# Mutating a nanobody against a tick globin

The target was a globin domain-containing protein from Ixodidae, the hard ticks.

Target sequence: MGNSSSADSSLADTVTGLSNLEKQAIRDTWAWFKKQIRTSSVAIFVVLFLRYPEYQKMFPLFADHPTAELPKNPKMLAHSLTFAYAITSIVDRPVCLLEFSLRPTLDEPETVEELVRKLATAHAPRSPTMSTQFEHMGCAVVDVLGEKLGAAMTPTATAAWRKLFAFIVSTSAKVFEDAHVRNFSEVLAETASSAVPGSASGAVSPK

Starting nanobody, numbered sequentially along the chain: DVQLQASGGGSVQAGGSLRLSCVASQNILGPAPMGWYRQVPGSQRERVALIFMGFPFIAGSVEGRFTISRDNAKNSIYLQMNNLKPEDSAVYYCRAFHEGDYWGQGTQVTVSS

Structure prediction before any mutation:
């Protein structure tokens, strides 16, 4: 007998494109990552900023710090942990003392989609090219996982993480596109009646 | 107190190759970013390559021609410079960001046309 439930385990959900085997590979590799979450989460941002130095300038708290010195910077650590907890919320089982039967979030793909929409909405005002930045962040996450885990980051796990980030990027791009369309419509309405300087894209509208 | 010793510079004709070495007095290659910078007289030092957690980062001006690597057993990093051009002529410095900011003494690279 081969894999029990192999047909069901290999079937991808229609929202994320991930199979149950791929979801488990993501959870298993992230559990290893979390054992060294402080150093590992900082490494993701250091790799990202070394590849794309202009992204560091978008963070006033450490814009002027040499990138290679950031591993010891407490502001960098705090930001990196916040990012790692956001990923954890997408991929892990919620921890609740009252309900041990909660499903892993990845097994609830519509919930994953909504979490990604919330993440993207928070980022939409920052840059017109934010979806490209999310793509590059995903590449940095996959690469750091591979370096930290070595052979334990199997080709299956690597592909699973890439599928998850492809879903994150495509879902985020729709949020950014909707935000740009809304801003354009607001400019047209303001042009028809009057322009309002200083009313920039601080408001974010999830769709 | 990390000491860095850079070597491997010299003169070469355009299109040639050189390999720079930087030996650290302590084993710092795993946790610390290390790299190569170069300086032409009258200019600021520019980053040429960096290695962090096994990931190389190569400046766009030398991408495809230069590679950086490490040998943990020898506490060393290397810069392989291929297809050298006259504009690559500079003093090359290795640098380490281990609990501080440490520089090697530099090694001259001269590329004649």
């Amino acid at each position: 007998m081969g894999n029990s439930s192999s047909a069901d385990s290999s079937l991808a959900d229609t929202v994320t494109g991930l199979s149950n085997l791929e979801k488990q590979a993501i959870r298993d590799t992230w559990a290893w990552f979390k054992k060294q979450i402080r150093t590992s989460s900082v490494a993701i941002f250091v790799v990202l900023f070394l590849r794309y130095p202009e992204y560091q300038k978008m963070f006033p708290l450490f814009a002027d710090h040499p990138t290679a010195e950031l591993p010891k910077n407490p502001k960098m650590l705090a930001h990196s942990l916040t990012f790692a907890y956001a990923i954890t919320s997408i991929v892990d089982r919620p921890v609740c003392l009252l309900e041990f039967s909660l499903r892993p979030t990845l097994d609830e793909p519509e919930t994953v989609e909504e979490l990604v929409r919330k993440l993207a909405t928070a980022h939409a005002p920052r840059s017109p090219t934010m979806s490209t930045q999310f793509e590059h962040m995903g590449c940095a996450v996959v690469d750091v996982l591979g370096e930290k885990l070595g052979a334990a980051m199997t080709p299956t796990a690597t592909a699973a993480w890439r599928k998850l980030f492809a879903f994150i990027v495509s879902t985020s791009a729709k949020v950014f596109e909707d935000a740009h369309v809304r801003n354009f419509s607001e400019v047209l309405a303001e042009t028809a009646s009057s322009a309002v300087p200083g009313s920039a894209s601080g408001a974010v509208s999830p769709k | 107190d990390v000491q860095l010793q850079a070597s491997g510079g010299g003169s070469v004709q355009a299109g040639g190759s050189l390999r720079l070495s930087c030996v650290a007095s302590q084993n710092i290659l795993g946790p610390a970013p290390m790299g190569w910078y170069r300086q032409v007289p009258g200019s600021q030092r520019e980053r040429v390559a960096l290695i962090f957690m096994g990931f190389p980062f190569i400046a766009g001006s030398v991408e495809g021609r230069f590679t950086i690597s490490r040998d943990n057993a020898k506490n060393s990093i290397y810069l392989q410079m291929n297809n050298l051009k006259p504009e690559d002529s500079a003093v090359y410095y290795c640098r380490a960001f281990h609990e501080g900011d440490y520089w090697g003494q530099g090694t001259q690279v001269t590329v004649s046309s």

All structures and binding effects here were model predictions, and experiments might show something different.

1. The first candidate carried F55->H in the binder's CDR2, where the phenylalanine lay against target V47, D143, V144 and E147. It was predicted to bind worse than the starting design, which remained the reference, meaning the best design so far. No reliable bound arrangement emerged. Histidine is aromatic, but was probably too polar for the target's valines.

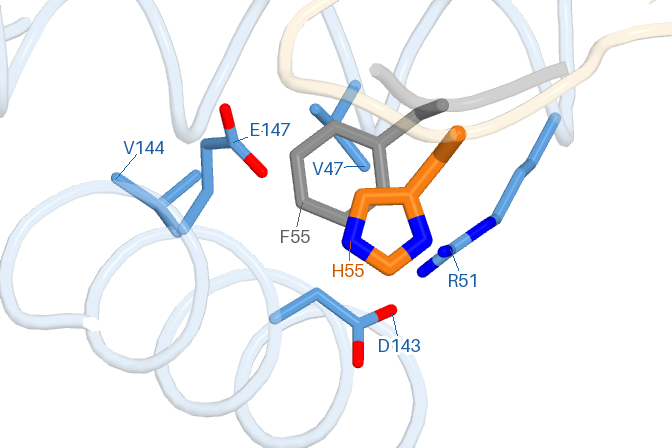
F55->H near target V47, D143, V144 and E147, with the old side chain gray, the new one orange and target residues blue. Here and below, any dashes link polar atoms that lie close in one sampled model; the discussion ignores those that don't recur across predictions.

2. F52->Y+F55->H combined that histidine with a mutation at binder F52, which touched target A43, V46, V47 and L50. The modelled interface deteriorated, and the nanobody's placement was uncertain. Tyrosine did not rescue the histidine, perhaps because it brought more polarity to a hydrophobic helix face.

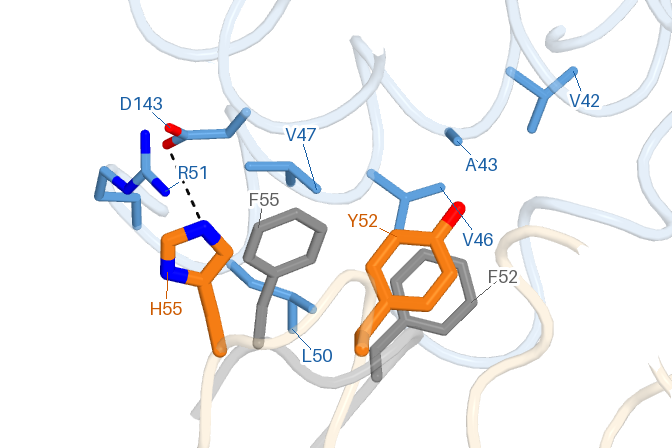
F52->Y+F55->H beside target A43, V46, V47, L50 and D143.

3. F55->T put a small, branched side chain in place of the ring covering target V47 and V144. This candidate was predicted to bind worse, and its contacts could not be assigned with confidence. Threonine likely lacked the reach and nonpolar surface to cover that patch.

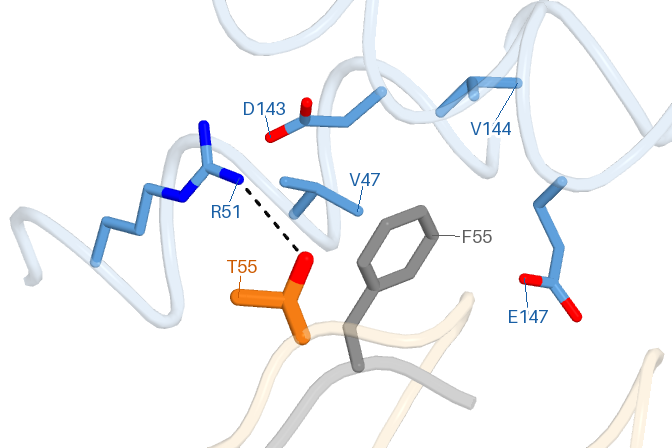
F55->T with target V47, D143, V144 and E147.

4. G54->S gave a side chain to a CDR2 glycine that only grazed target E147. The modelled interface improved, and this candidate became the reference. The serine formed a hydrogen bond to E147, which plausibly explained the gain, since a hydroxyl is a good donor for a carboxylate.

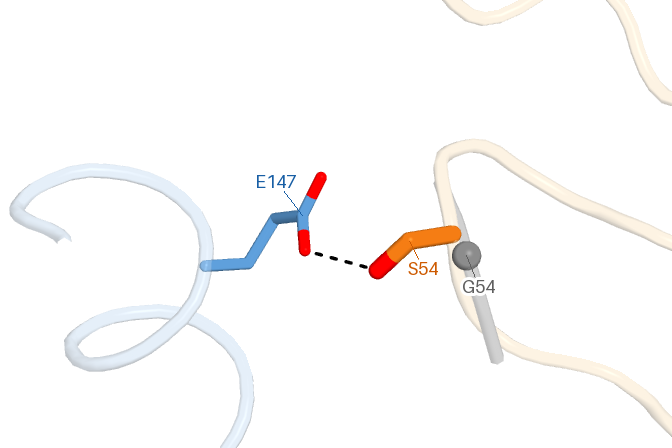
G54->S next to target E147.

5. F55->E introduced a negative charge where the ring met target V47, D143, V144 and E147. Predicted binding was far worse, with no dependable pose. Glutamate probably both sacrificed hydrophobic contact with the valines and repelled the target's acidic side chains.

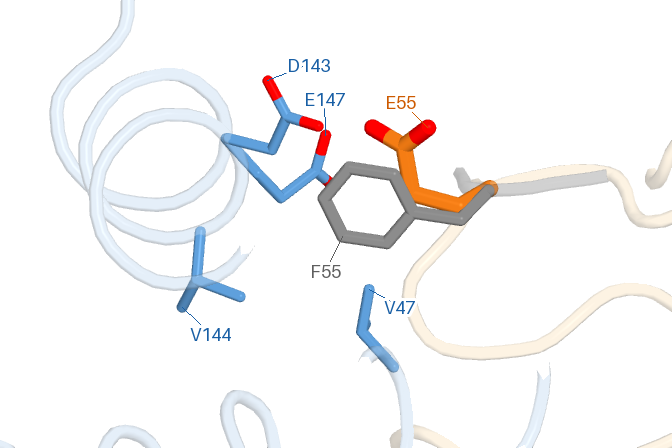
F55->E laid onto the earlier design's pose, near target V47, D143, V144 and E147.

6. In CDR3, F97->W enlarged a ring that rested on target A68 and E69. The modelled interface was essentially unchanged in quality, so the reference kept phenylalanine. Tryptophan still touched A68 but no longer E69, suggesting that its extra bulk found nothing useful to cover.

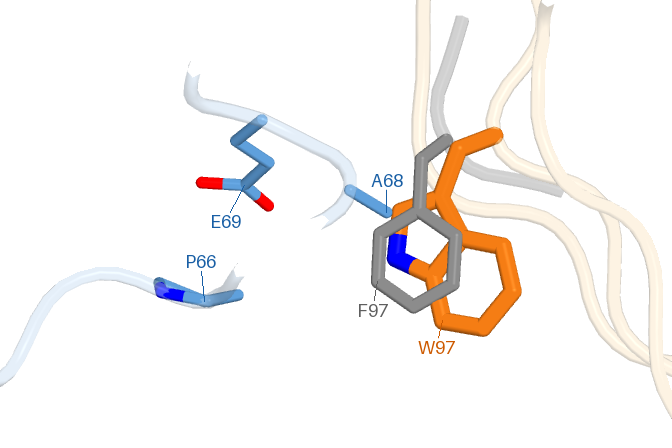
F97->W with target P66, A68 and E69.

7. P31->F replaced a CDR1 proline that had no lasting contact with the target. The candidate was predicted to bind better and became the reference. The new ring settled against target T39, V42 and P71, so the benefit likely came from burying a largely nonpolar patch that proline had left unused.

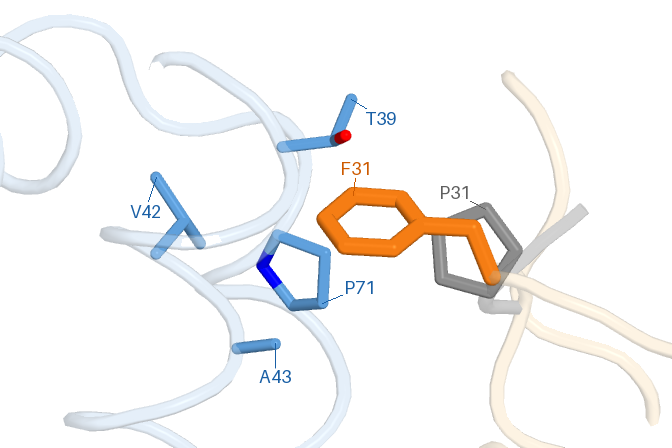
P31->F among target T39, V42, A43 and P71.

8. E99->Q removed the charge from a CDR3 glutamate that brushed target K72. The modelled interface deteriorated, and the mutation was dropped. Glutamine made no persistent target contact. Because the two side chains are similar in size, a lost attraction to the lysine was a reasonable explanation.

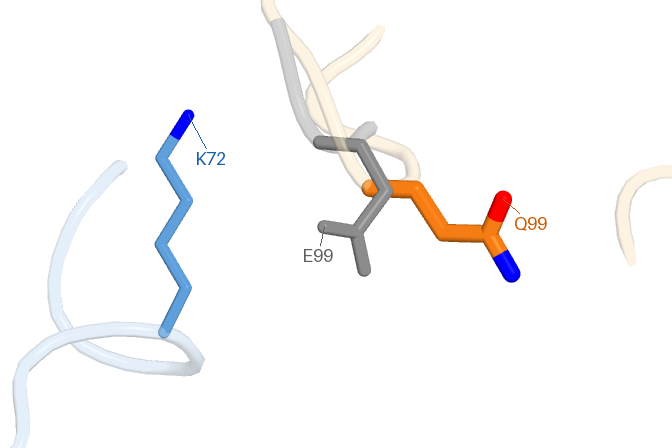
E99->Q shown with target K72.

9. Next came A32->V+M53->L+F55->R. Binder A32 had no stable target contact, M53 touched target A43, E147 and K148, and F55 occupied the patch around target V47 and V144. The combination was predicted to bind far worse and could not be placed reliably. Earlier results at position 55 made arginine the chief suspect, although this candidate could not separate the mutations.

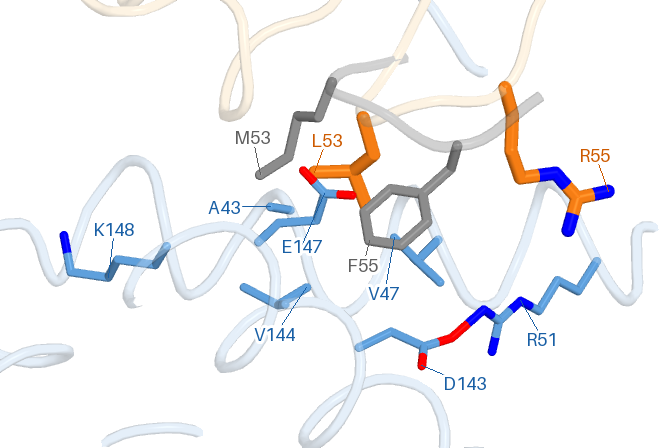
M53->L+F55->R with target A43, V47, V144, E147 and K148.

10. F57->I+F97->V exchanged two binder rings for smaller aliphatic groups. F57 had leaned on target L50 and R51, and F97 on target A68 and E69. The modelled interface deteriorated sharply, leaving no trustworthy pose. Both replacements were hydrophobic, so size or flat shape probably mattered at one or both sites.

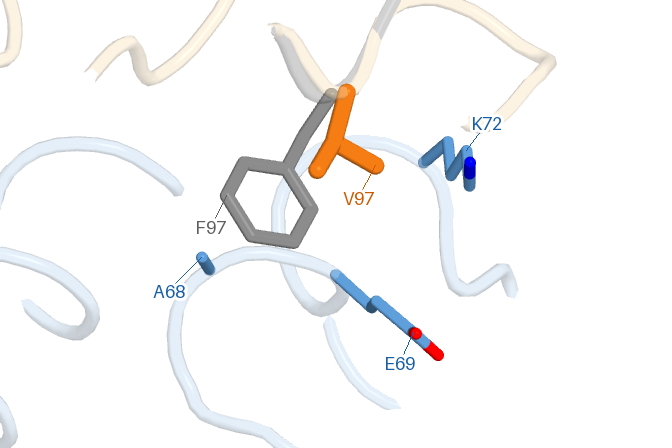
F97->V laid onto the earlier design's pose, beside target A68, E69 and K72.

11. F55->K placed a positive charge, on its own, where phenylalanine contacted target D143, E147 and the neighboring valines. It was predicted to bind far worse, and no convincing complex formed. Since charges of either sign had fared badly, this site appeared to need nonpolar cover despite the nearby acids.

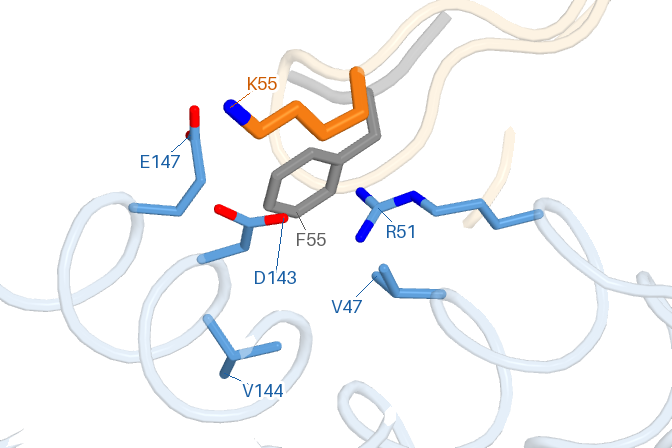
F55->K near target V47, D143, V144 and E147.

12. L50->K changed the binder's CDR2 leucine, which touched the target's own L50 and A68. Predicted binding became much worse, and the reference stood. The bound geometry was unresolved, but burying a charge against leucine and alanine would likely have been costly.

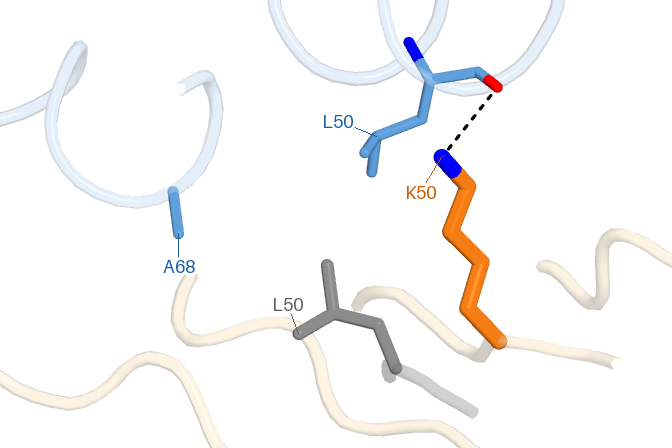
Binder L50->K with target L50 and A68.

13. E99->D+D101->S shortened the CDR3 acid that skimmed target K72 and removed another that had no regular target contact in the reference. The modelled interface improved, and both mutations were carried forward. D99 still lightly touched K72, S101 stayed unengaged, and binder F52 gained contact with target P71. D101 had sat near target E69 in the starting design, so reduced repulsion was one possibility, but neither mutation was tested alone.

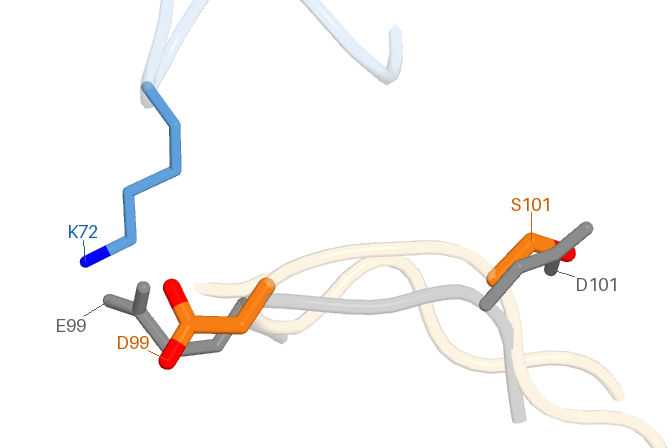
E99->D+D101->S shown with target K72.

14. L29->S+M53->L+P56->G spanned CDR1 and CDR2. Of the old residues, only M53 consistently met the target, at A43, E147 and K148. This candidate was predicted to bind better and became the reference. L53 touched just E147, while S29 and G56 made no lasting contacts. Binder S54 added a backbone hydrogen bond to E147, and binder F55 lost target V144. CDR2 may have settled more favorably, but the contacts did not reveal which mutation was responsible.

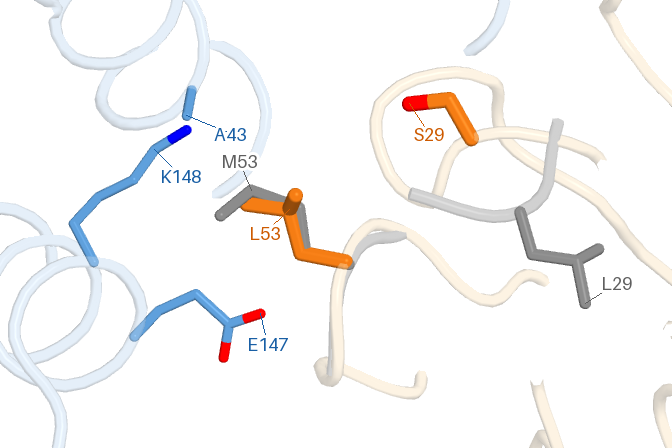
L29->S+M53->L with target A43, E147 and K148.

15. F52->Y+F97->Y added a hydroxyl to each of two binder rings, the first lying on target A43, V46, V47 and P71, the second on A68 and E69. The modelled interface deteriorated, and neither mutation was kept. Both tyrosines retained those partners, and Y52 also reached target L50, but binder F31 lost target V42 and P71. Accommodating one or both hydroxyls may have shifted the nanobody at CDR1's expense.

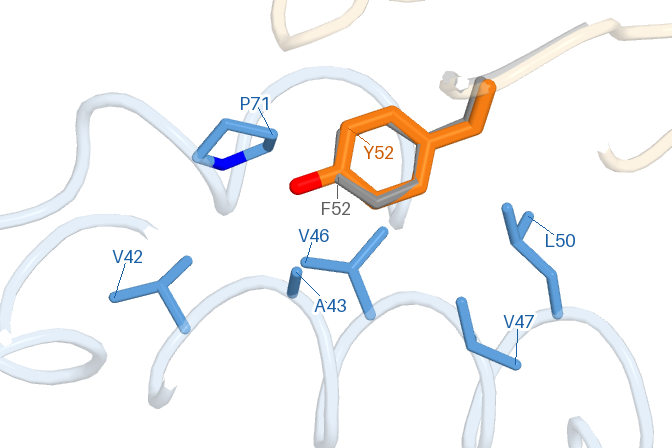
F52->Y among target V42, A43, V46, V47, L50 and P71.

16. A32->T altered a CDR1 alanine without a regular target partner. Predicted binding stayed about the same, and the reference was retained. Threonine also found no stable contact, which probably explained the lack of effect.

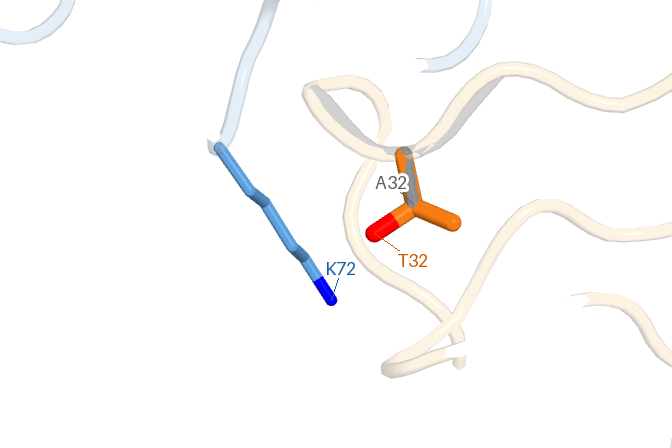
A32->T shown with target K72.

The best design overall was candidate 14, which carried L29->S+P31->F+M53->L+G54->S+P56->G+E99->D+D101->S. It was predicted to bind far better than the starting nanobody, and its interface was modelled with confidence.

Final sequence: DVQLQASGGGSVQAGGSLRLSCVASQNISGFAPMGWYRQVPGSQRERVALIFLSFGFIAGSVEGRFTISRDNAKNSIYLQMNNLKPEDSAVYYCRAFHDGSYWGQGTQVTVSS

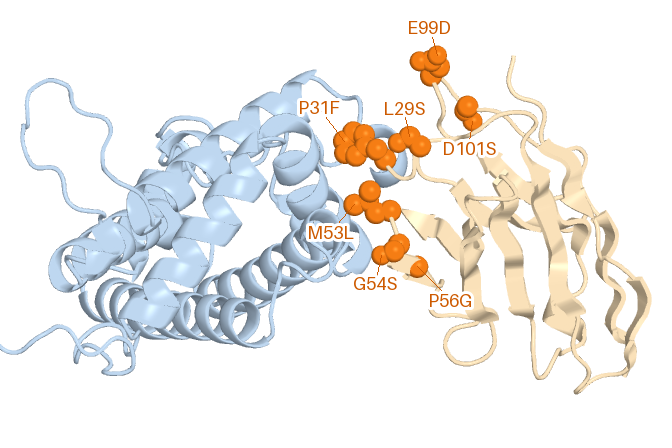
The final complex, with the target pale blue, the binder pale orange and side chains that differ from the start as orange spheres.

Taken together, the predictions favored a mostly hydrophobic binder face over the target's helices. CDR2 supplied its core, with binder L50, F52, F55 and F57 covering target A43, V46, V47, L50 and R51. In CDR1, F31 extended the interface to target T39, V42 and P71, while P33 met target A68 and P71. In CDR3, F97 covered target A68 and E69, and tryptophan there brought no advantage.

Around that core, the predictions favored a small hydrogen-bond donor at binder position 54, facing target E147, and an acid at 99, near target K72. Binder S29, L53, G56, D99 and S101 were supported only in combinations. The predictions argued against polar or charged replacements at 55, lysine at 50, shrinking the rings at 57 and 97 together, and paired tyrosines at 52 and 97. They favored keeping the existing hydrophobic core and adding contacts beside it.